How does a helical protein grip a surface made mostly of β-strands, where nonpolar patches lie among charged side chains and polar backbone groups? Any polar group it covers gives up water and needs something in return. That is the problem facing a 63-residue minibinder against a DUF3224 domain-containing protein from Sphingomonas.

Here is the target: MQPHIRAIVVASAHAFVIRKKVAGLYDHTAARHLRIAAEALGEHLQGYDGDRDARFGGSLPDLHDAREGTSVHIEIDGDAARGYDRGSAGHFSATVSEQRVQLYDHAEGTWFSFEVQTA

And here is the starting binder: NERERRREINRFYLTWNGEVAIKARDEGDDDLYRFIYRIFLDLAEKMREEGEDVDDIVAAAEQ

Predicted structure:
Amino acid sequence: MQPHIRAIVVASAHAFVIRKKVAGLYDHTAARHLRIAAEALGEHLQGYDGDRDARFGGSLPDLHDAREGTSVHIEIDGDAARGYDRGSAGHFSATVSEQRVQLYDHAEGTWFSFEVQTA
Amino acid sequence: NERERRREINRFYLTWNGEVAIKARDEGDDDLYRFIYRIFLDLAEKMREEGEDVDDIVAAAEQ
């Protein structure tokens, strides 16, 4: 899964589970702040990636990246999210807490950790 | 220390959201402006509730 798709998945999962506005992410693997904003209202997500000047969002279970036209299938169950990225044909699973998301990317075979700045 | 680290991170994101709001306003992108500006205001209010002075960043975003 591409790094920017992981960021979209993480921000969206956090917004749906925690129901707070996402004002940014810190990617522990890349050791950098990501300019990602997101808000979930009902089953709808509105998002913006400031590093790519790209809108993302949609309605569960389908999310889209407007810049690249790729889509993600995501299902939310409690504090967990799972699905797959159509662009890489890779599955993912995530666990969400108030300030963190832990993501497993099956295509890469590795874990990714994020801190979430909420508003 | 952790409080200082969190403050610096919050100031970074507040500044960035403010810059996006200005850009969206200047470009006439009303949907993006309303979306980002609400996040900006909510983050600023959260920081003020935690005792942080963000008046410089808010003033810059409102110019």

All the structures and binding effects we discuss are computed predictions, not laboratory measurements. The binder meets the target with two helices, and each step mutates the best binder so far, which we call the working design.

We begin with F35Y in helix 2, where Phe35 lies against the target's Ala37, Ala38, Gln46 and Gly47. Predicted binding is sharply reduced. Tyrosine hydrogen-bonds to the Gly47 backbone but leaves both alanines, suggesting that accommodating the hydroxyl pulls the ring from its seat.

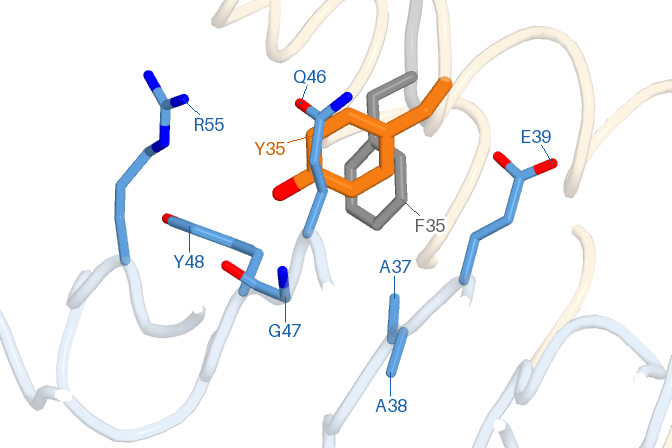
F35Y, with the old side chain gray, the new one orange, and target residues including Ala37, Ala38 and Gly47 blue. The close-ups each come from a single predicted structure, whose polar contacts are dashed; the text counts only contacts that most of the models share.

Next comes I9L + F12K + N17L in helix 1. Ile9 touches target His33, Phe12 touches His33 and Arg35, and Asn17 hydrogen-bonds to the Ala23 backbone. The combination scores above the start and becomes the working design. Leu9 has no stable partner here, Lys12 keeps His33, and Leu17 grazes target Ala23 and Ala37. These sparser contacts don't explain the gain, and we can't credit any single mutation.

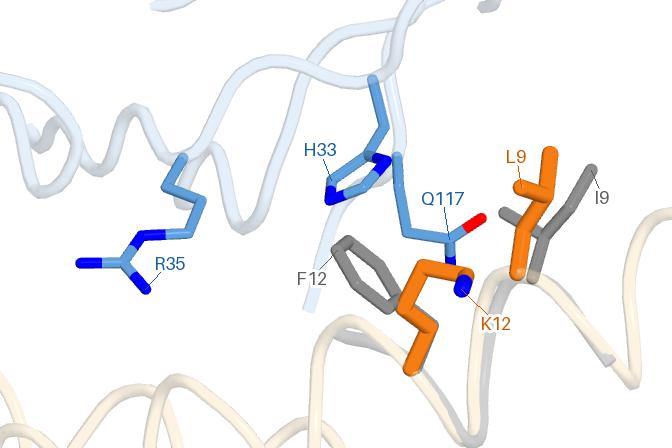
I9L + F12K beside target His33, Arg35 and Gln117.

Y13Q replaces a helix 1 tyrosine that contacts target Gly24, His33 and Gln117 and bonds to the Leu25 backbone. Predicted binding is improved, so we keep it. Glutamine preserves the packing while hydrogen-bonding to His33 and the Ala23 backbone. A slimmer polar group probably fits these partners better.

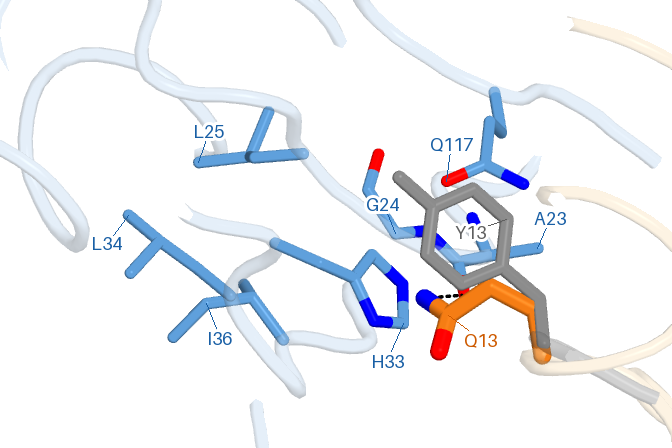
Y13Q among target Ala23, Leu25, His33 and Gln117.

In helix 2, I36M changes a residue resting on target Tyr48. The result is inferior by the score. Methionine reaches target Ala37 as well, but ordering its flexible chain may cost more than that contact returns.

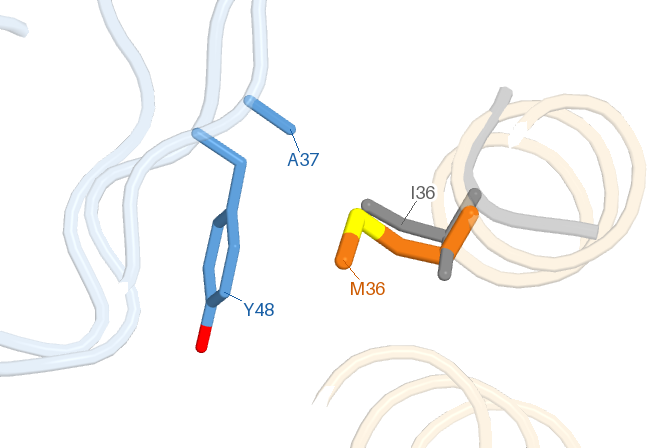
I36M with target Ala37 and Tyr48.

Now consider W16M + F35E + I36E. Trp16, in helix 1, contacts the target's Arg35, Ile36, Tyr48 and Gly50; binder Phe35 covers the Ala37 patch, and binder Ile36 meets Tyr48. This scores far below the working design. No reliable bound arrangement emerges, so we have no contacts to read. Plausibly, losing two rings and adding two charges ruins a nonpolar core.

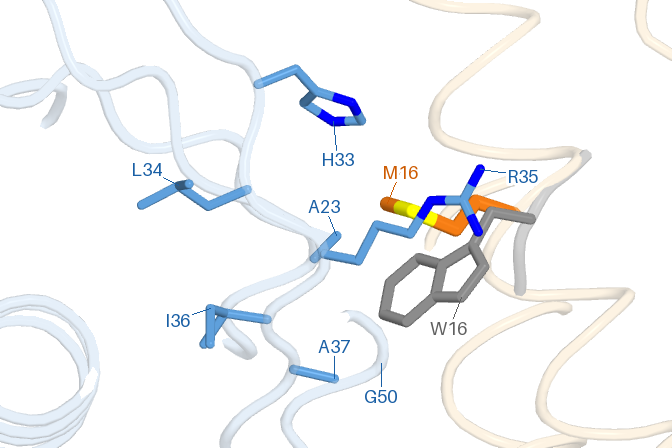
W16M, overlaid on the earlier design's pose, near target Arg35, Ile36 and Gly50.

F35N alone exchanges the ring on target Ala37, Ala38, Gln46 and Gly47 for a small amide. Predicted binding is reduced. Of those partners asparagine retains only Gln46, and it seems too short and polar to cover the patch.

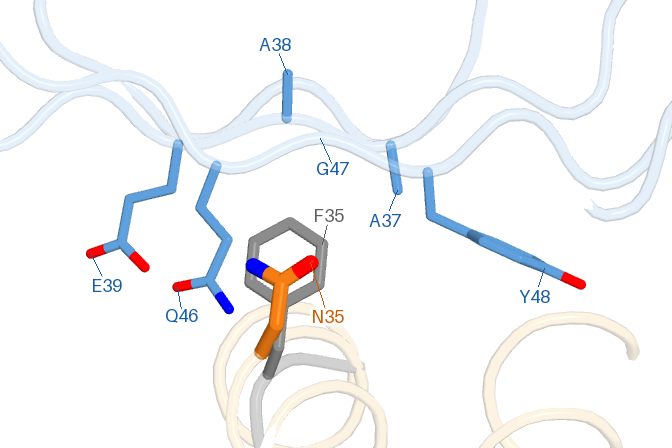
F35N facing target Ala37, Ala38, Gln46 and Gly47.

The next step is V20I + L32A + F35I. Val20 in helix 1 touches target Tyr48, Leu32 in helix 2 touches Tyr48 and Arg55, and Phe35 occupies its usual patch. By the score, the variant is greatly inferior. Ile20 adds target Arg35 and Gly50, and Ala32 keeps its partners, but Ile35 holds only Gln46, while binder Trp16 loses target Ile36 and Tyr48. Shape apparently matters beyond hydrophobicity, though we can't apportion the blame.

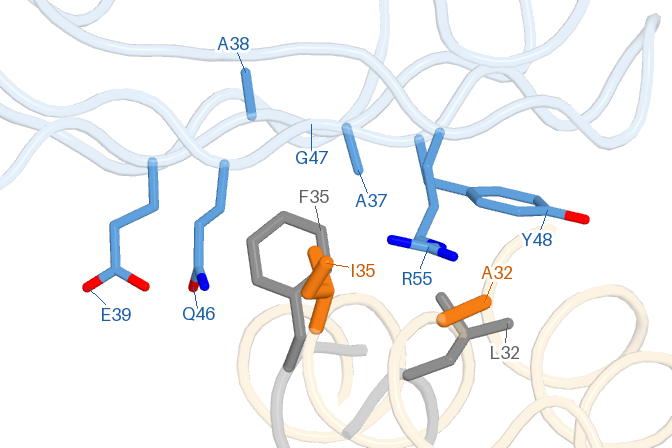
L32A + F35I near target Ala37, Gln46, Tyr48 and Arg55.

What about V20A, which trims that valine on target Tyr48? Predicted binding is essentially unchanged, and the working design keeps valine. Alanine makes no lasting contact, so this touch probably contributes little.

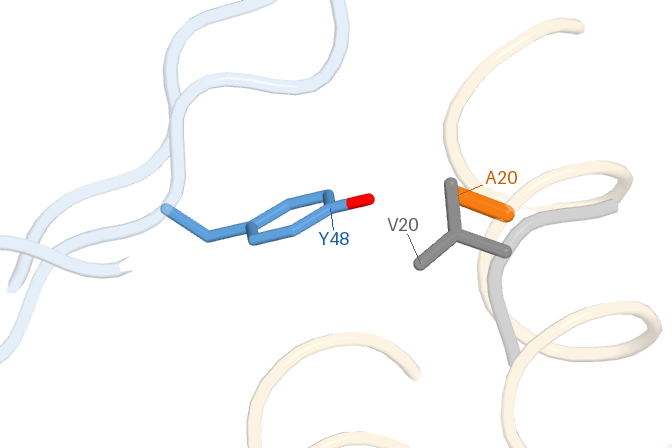
V20A beside target Tyr48.

Early in helix 1, R5Y replaces an arginine salt-bridged to target Glu115. It scores below the working design. Tyrosine merely brushes target His33, and the lost charge pair is the likely cost.

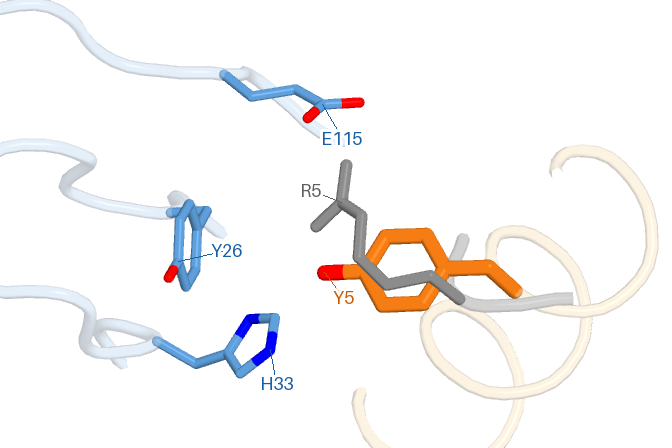
R5Y with target Tyr26, His33 and Glu115.

Along the same helix, N10H alters an asparagine that hydrogen-bonds to target Gln117. Predicted binding is reduced. Histidine hardly meets Gln117, perhaps because its ring cannot reproduce the amide's bonding geometry.

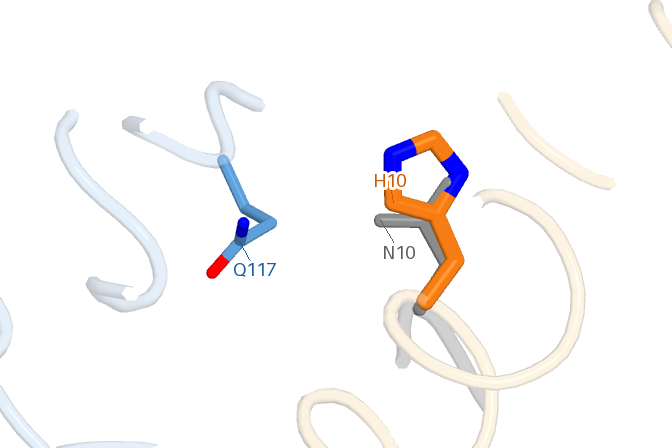
N10H next to target Gln117.

R6D acts on helix 1's other salt bridge to target Glu115. This design is inferior by the score. Aspartate finds no regular partner, and binder Arg5 loses its bridge too, as we might expect from placing one acid near another.

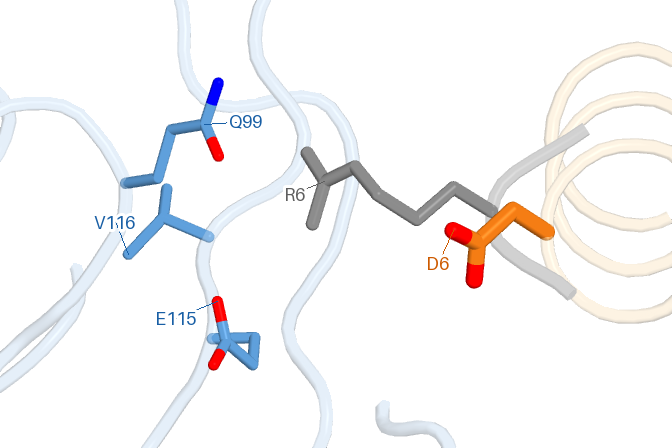
R6D near target Gln99, Glu115 and Val116.

Over in helix 2, L43Q changes a leucine that only skims target Ala23, Thr118 and Ala119. The mutant scores below the working design. Glutamine does settle against Ala119, but an amide may be poorly compensated for shedding water beside alanines.

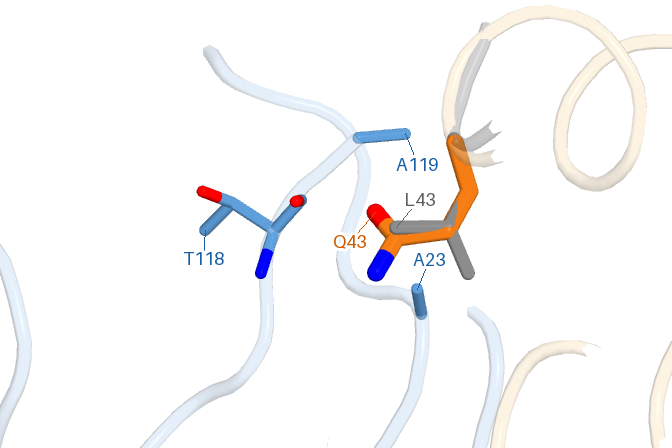
L43Q with target Ala23, Thr118 and Ala119.

L43F puts a ring in place of that same lightly engaged leucine. Predicted binding is about unchanged, and leucine stays. Phenylalanine contacts target Ala23, Gln117, Thr118 and Ala119. Taken together, the two mutations suggest that nonpolar character counts here more than added contact.

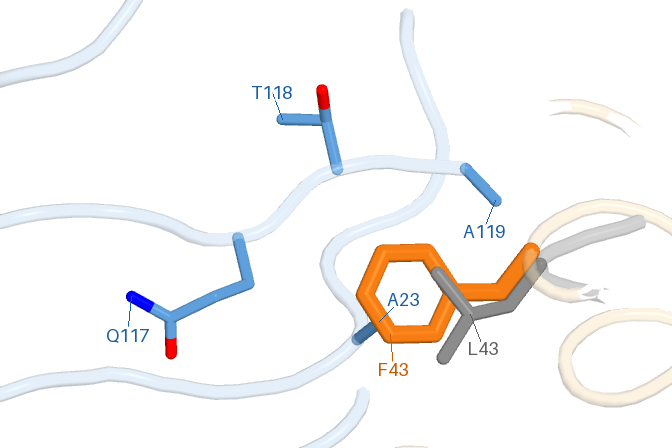
L43F among target Ala23, Gln117, Thr118 and Ala119.

Next door, D42L replaces an aspartate that lies against target Lys21 and Ala119 and pairs with the lysine's charge. Predicted binding is reduced. Leucine still touches both residues, which points to the missing salt bridge as the cause.

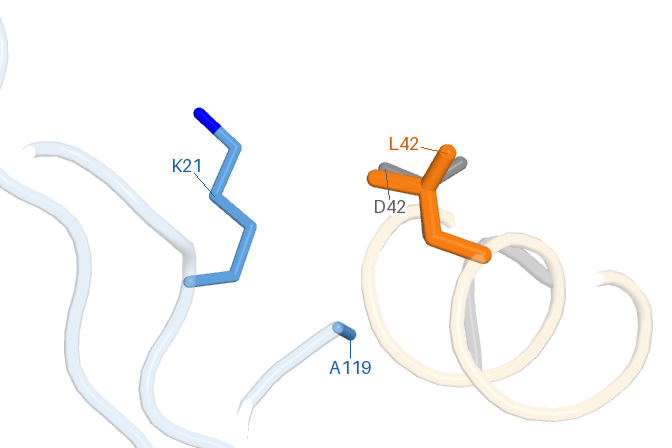
D42L beside target Lys21 and Ala119.

Then we have L9N + Q13L + F35N. In the working design, Leu9 now contacts target His33 and Gln117, Gln13 bonds to Ala23 and His33, and Phe35 covers the Ala37 patch. The trio scores far below that design. Asn9 bonds to His33, but Leu13 makes no hydrogen bonds, Asn35 keeps only Gln46, and both bridges to target Glu115 vanish. The drop exceeds that of F35N alone, so the helix 1 mutations probably add damage.

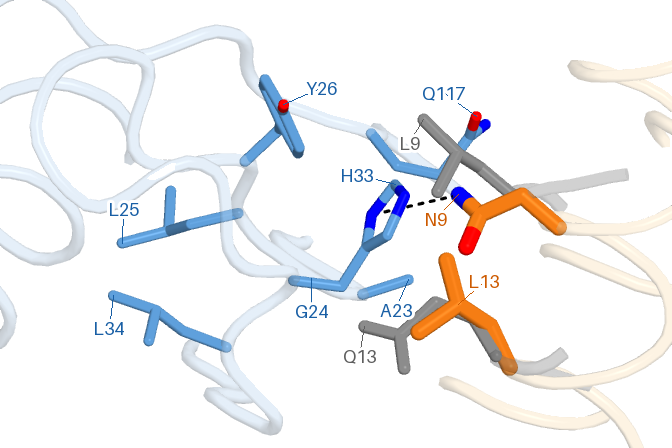
L9N + Q13L near target Ala23, Tyr26, His33 and Gln117.

Q13S shortens the glutamine that bonds to target His33 and the Ala23 backbone and leans on Gly24 and Gln117. The variant is superior by the score and becomes the working design. Serine keeps both hydrogen bonds and adds one to Gln117, while binder Trp16 gains its own to the Ala23 backbone. A small polar residue may let the helix sit more snugly against the strands.

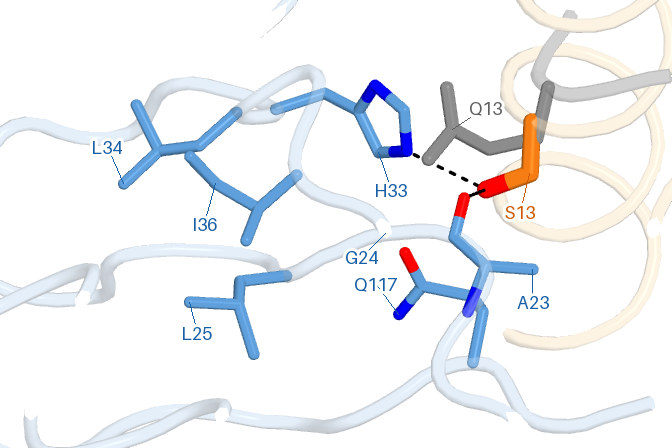
Q13S among target Ala23, Gly24, His33 and Gln117.

The best design overall therefore carries I9L + F12K + Q13S + N17L, where Q13S follows Y13Q and so puts serine in place of the original tyrosine. Its predicted binding is greatly improved over the start, and its interface is modelled with confidence.

Its sequence is: NERERRRELNRKSLTWLGEVAIKARDEGDDDLYRFIYRIFLDLAEKMREEGEDVDDIVAAAEQ

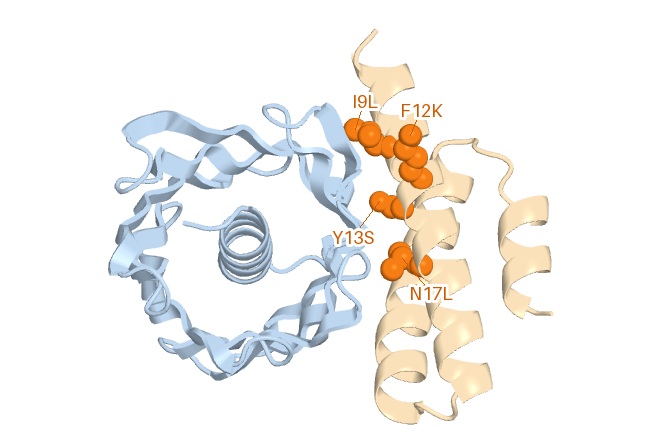
The final complex, with the target pale blue, the binder pale orange, and side chains that differ from the start as orange spheres.

So what does this target want? The predictions favor a nonpolar core, with binder Phe35 on target Ala37, Ala38, Gln46 and Gly47, and binder Trp16, Leu32 and Ile36 around target Tyr48, although Trp16 and Leu32 are never mutated alone. At binder position 13 they favor a small polar side chain that bonds to target Ala23, His33 and Gln117, and at position 10 asparagine over histidine.

Around that core they favor complementary charges: binder Arg5 and Arg6 for target Glu115, and binder Asp42 for target Lys21. Binder position 20 tolerates alanine, and position 43 takes leucine or phenylalanine. The things to avoid, according to the predictions, are breaking those charge pairs, putting methionine at 36 or glutamine at 43, and bringing polarity to position 35, even a single hydroxyl.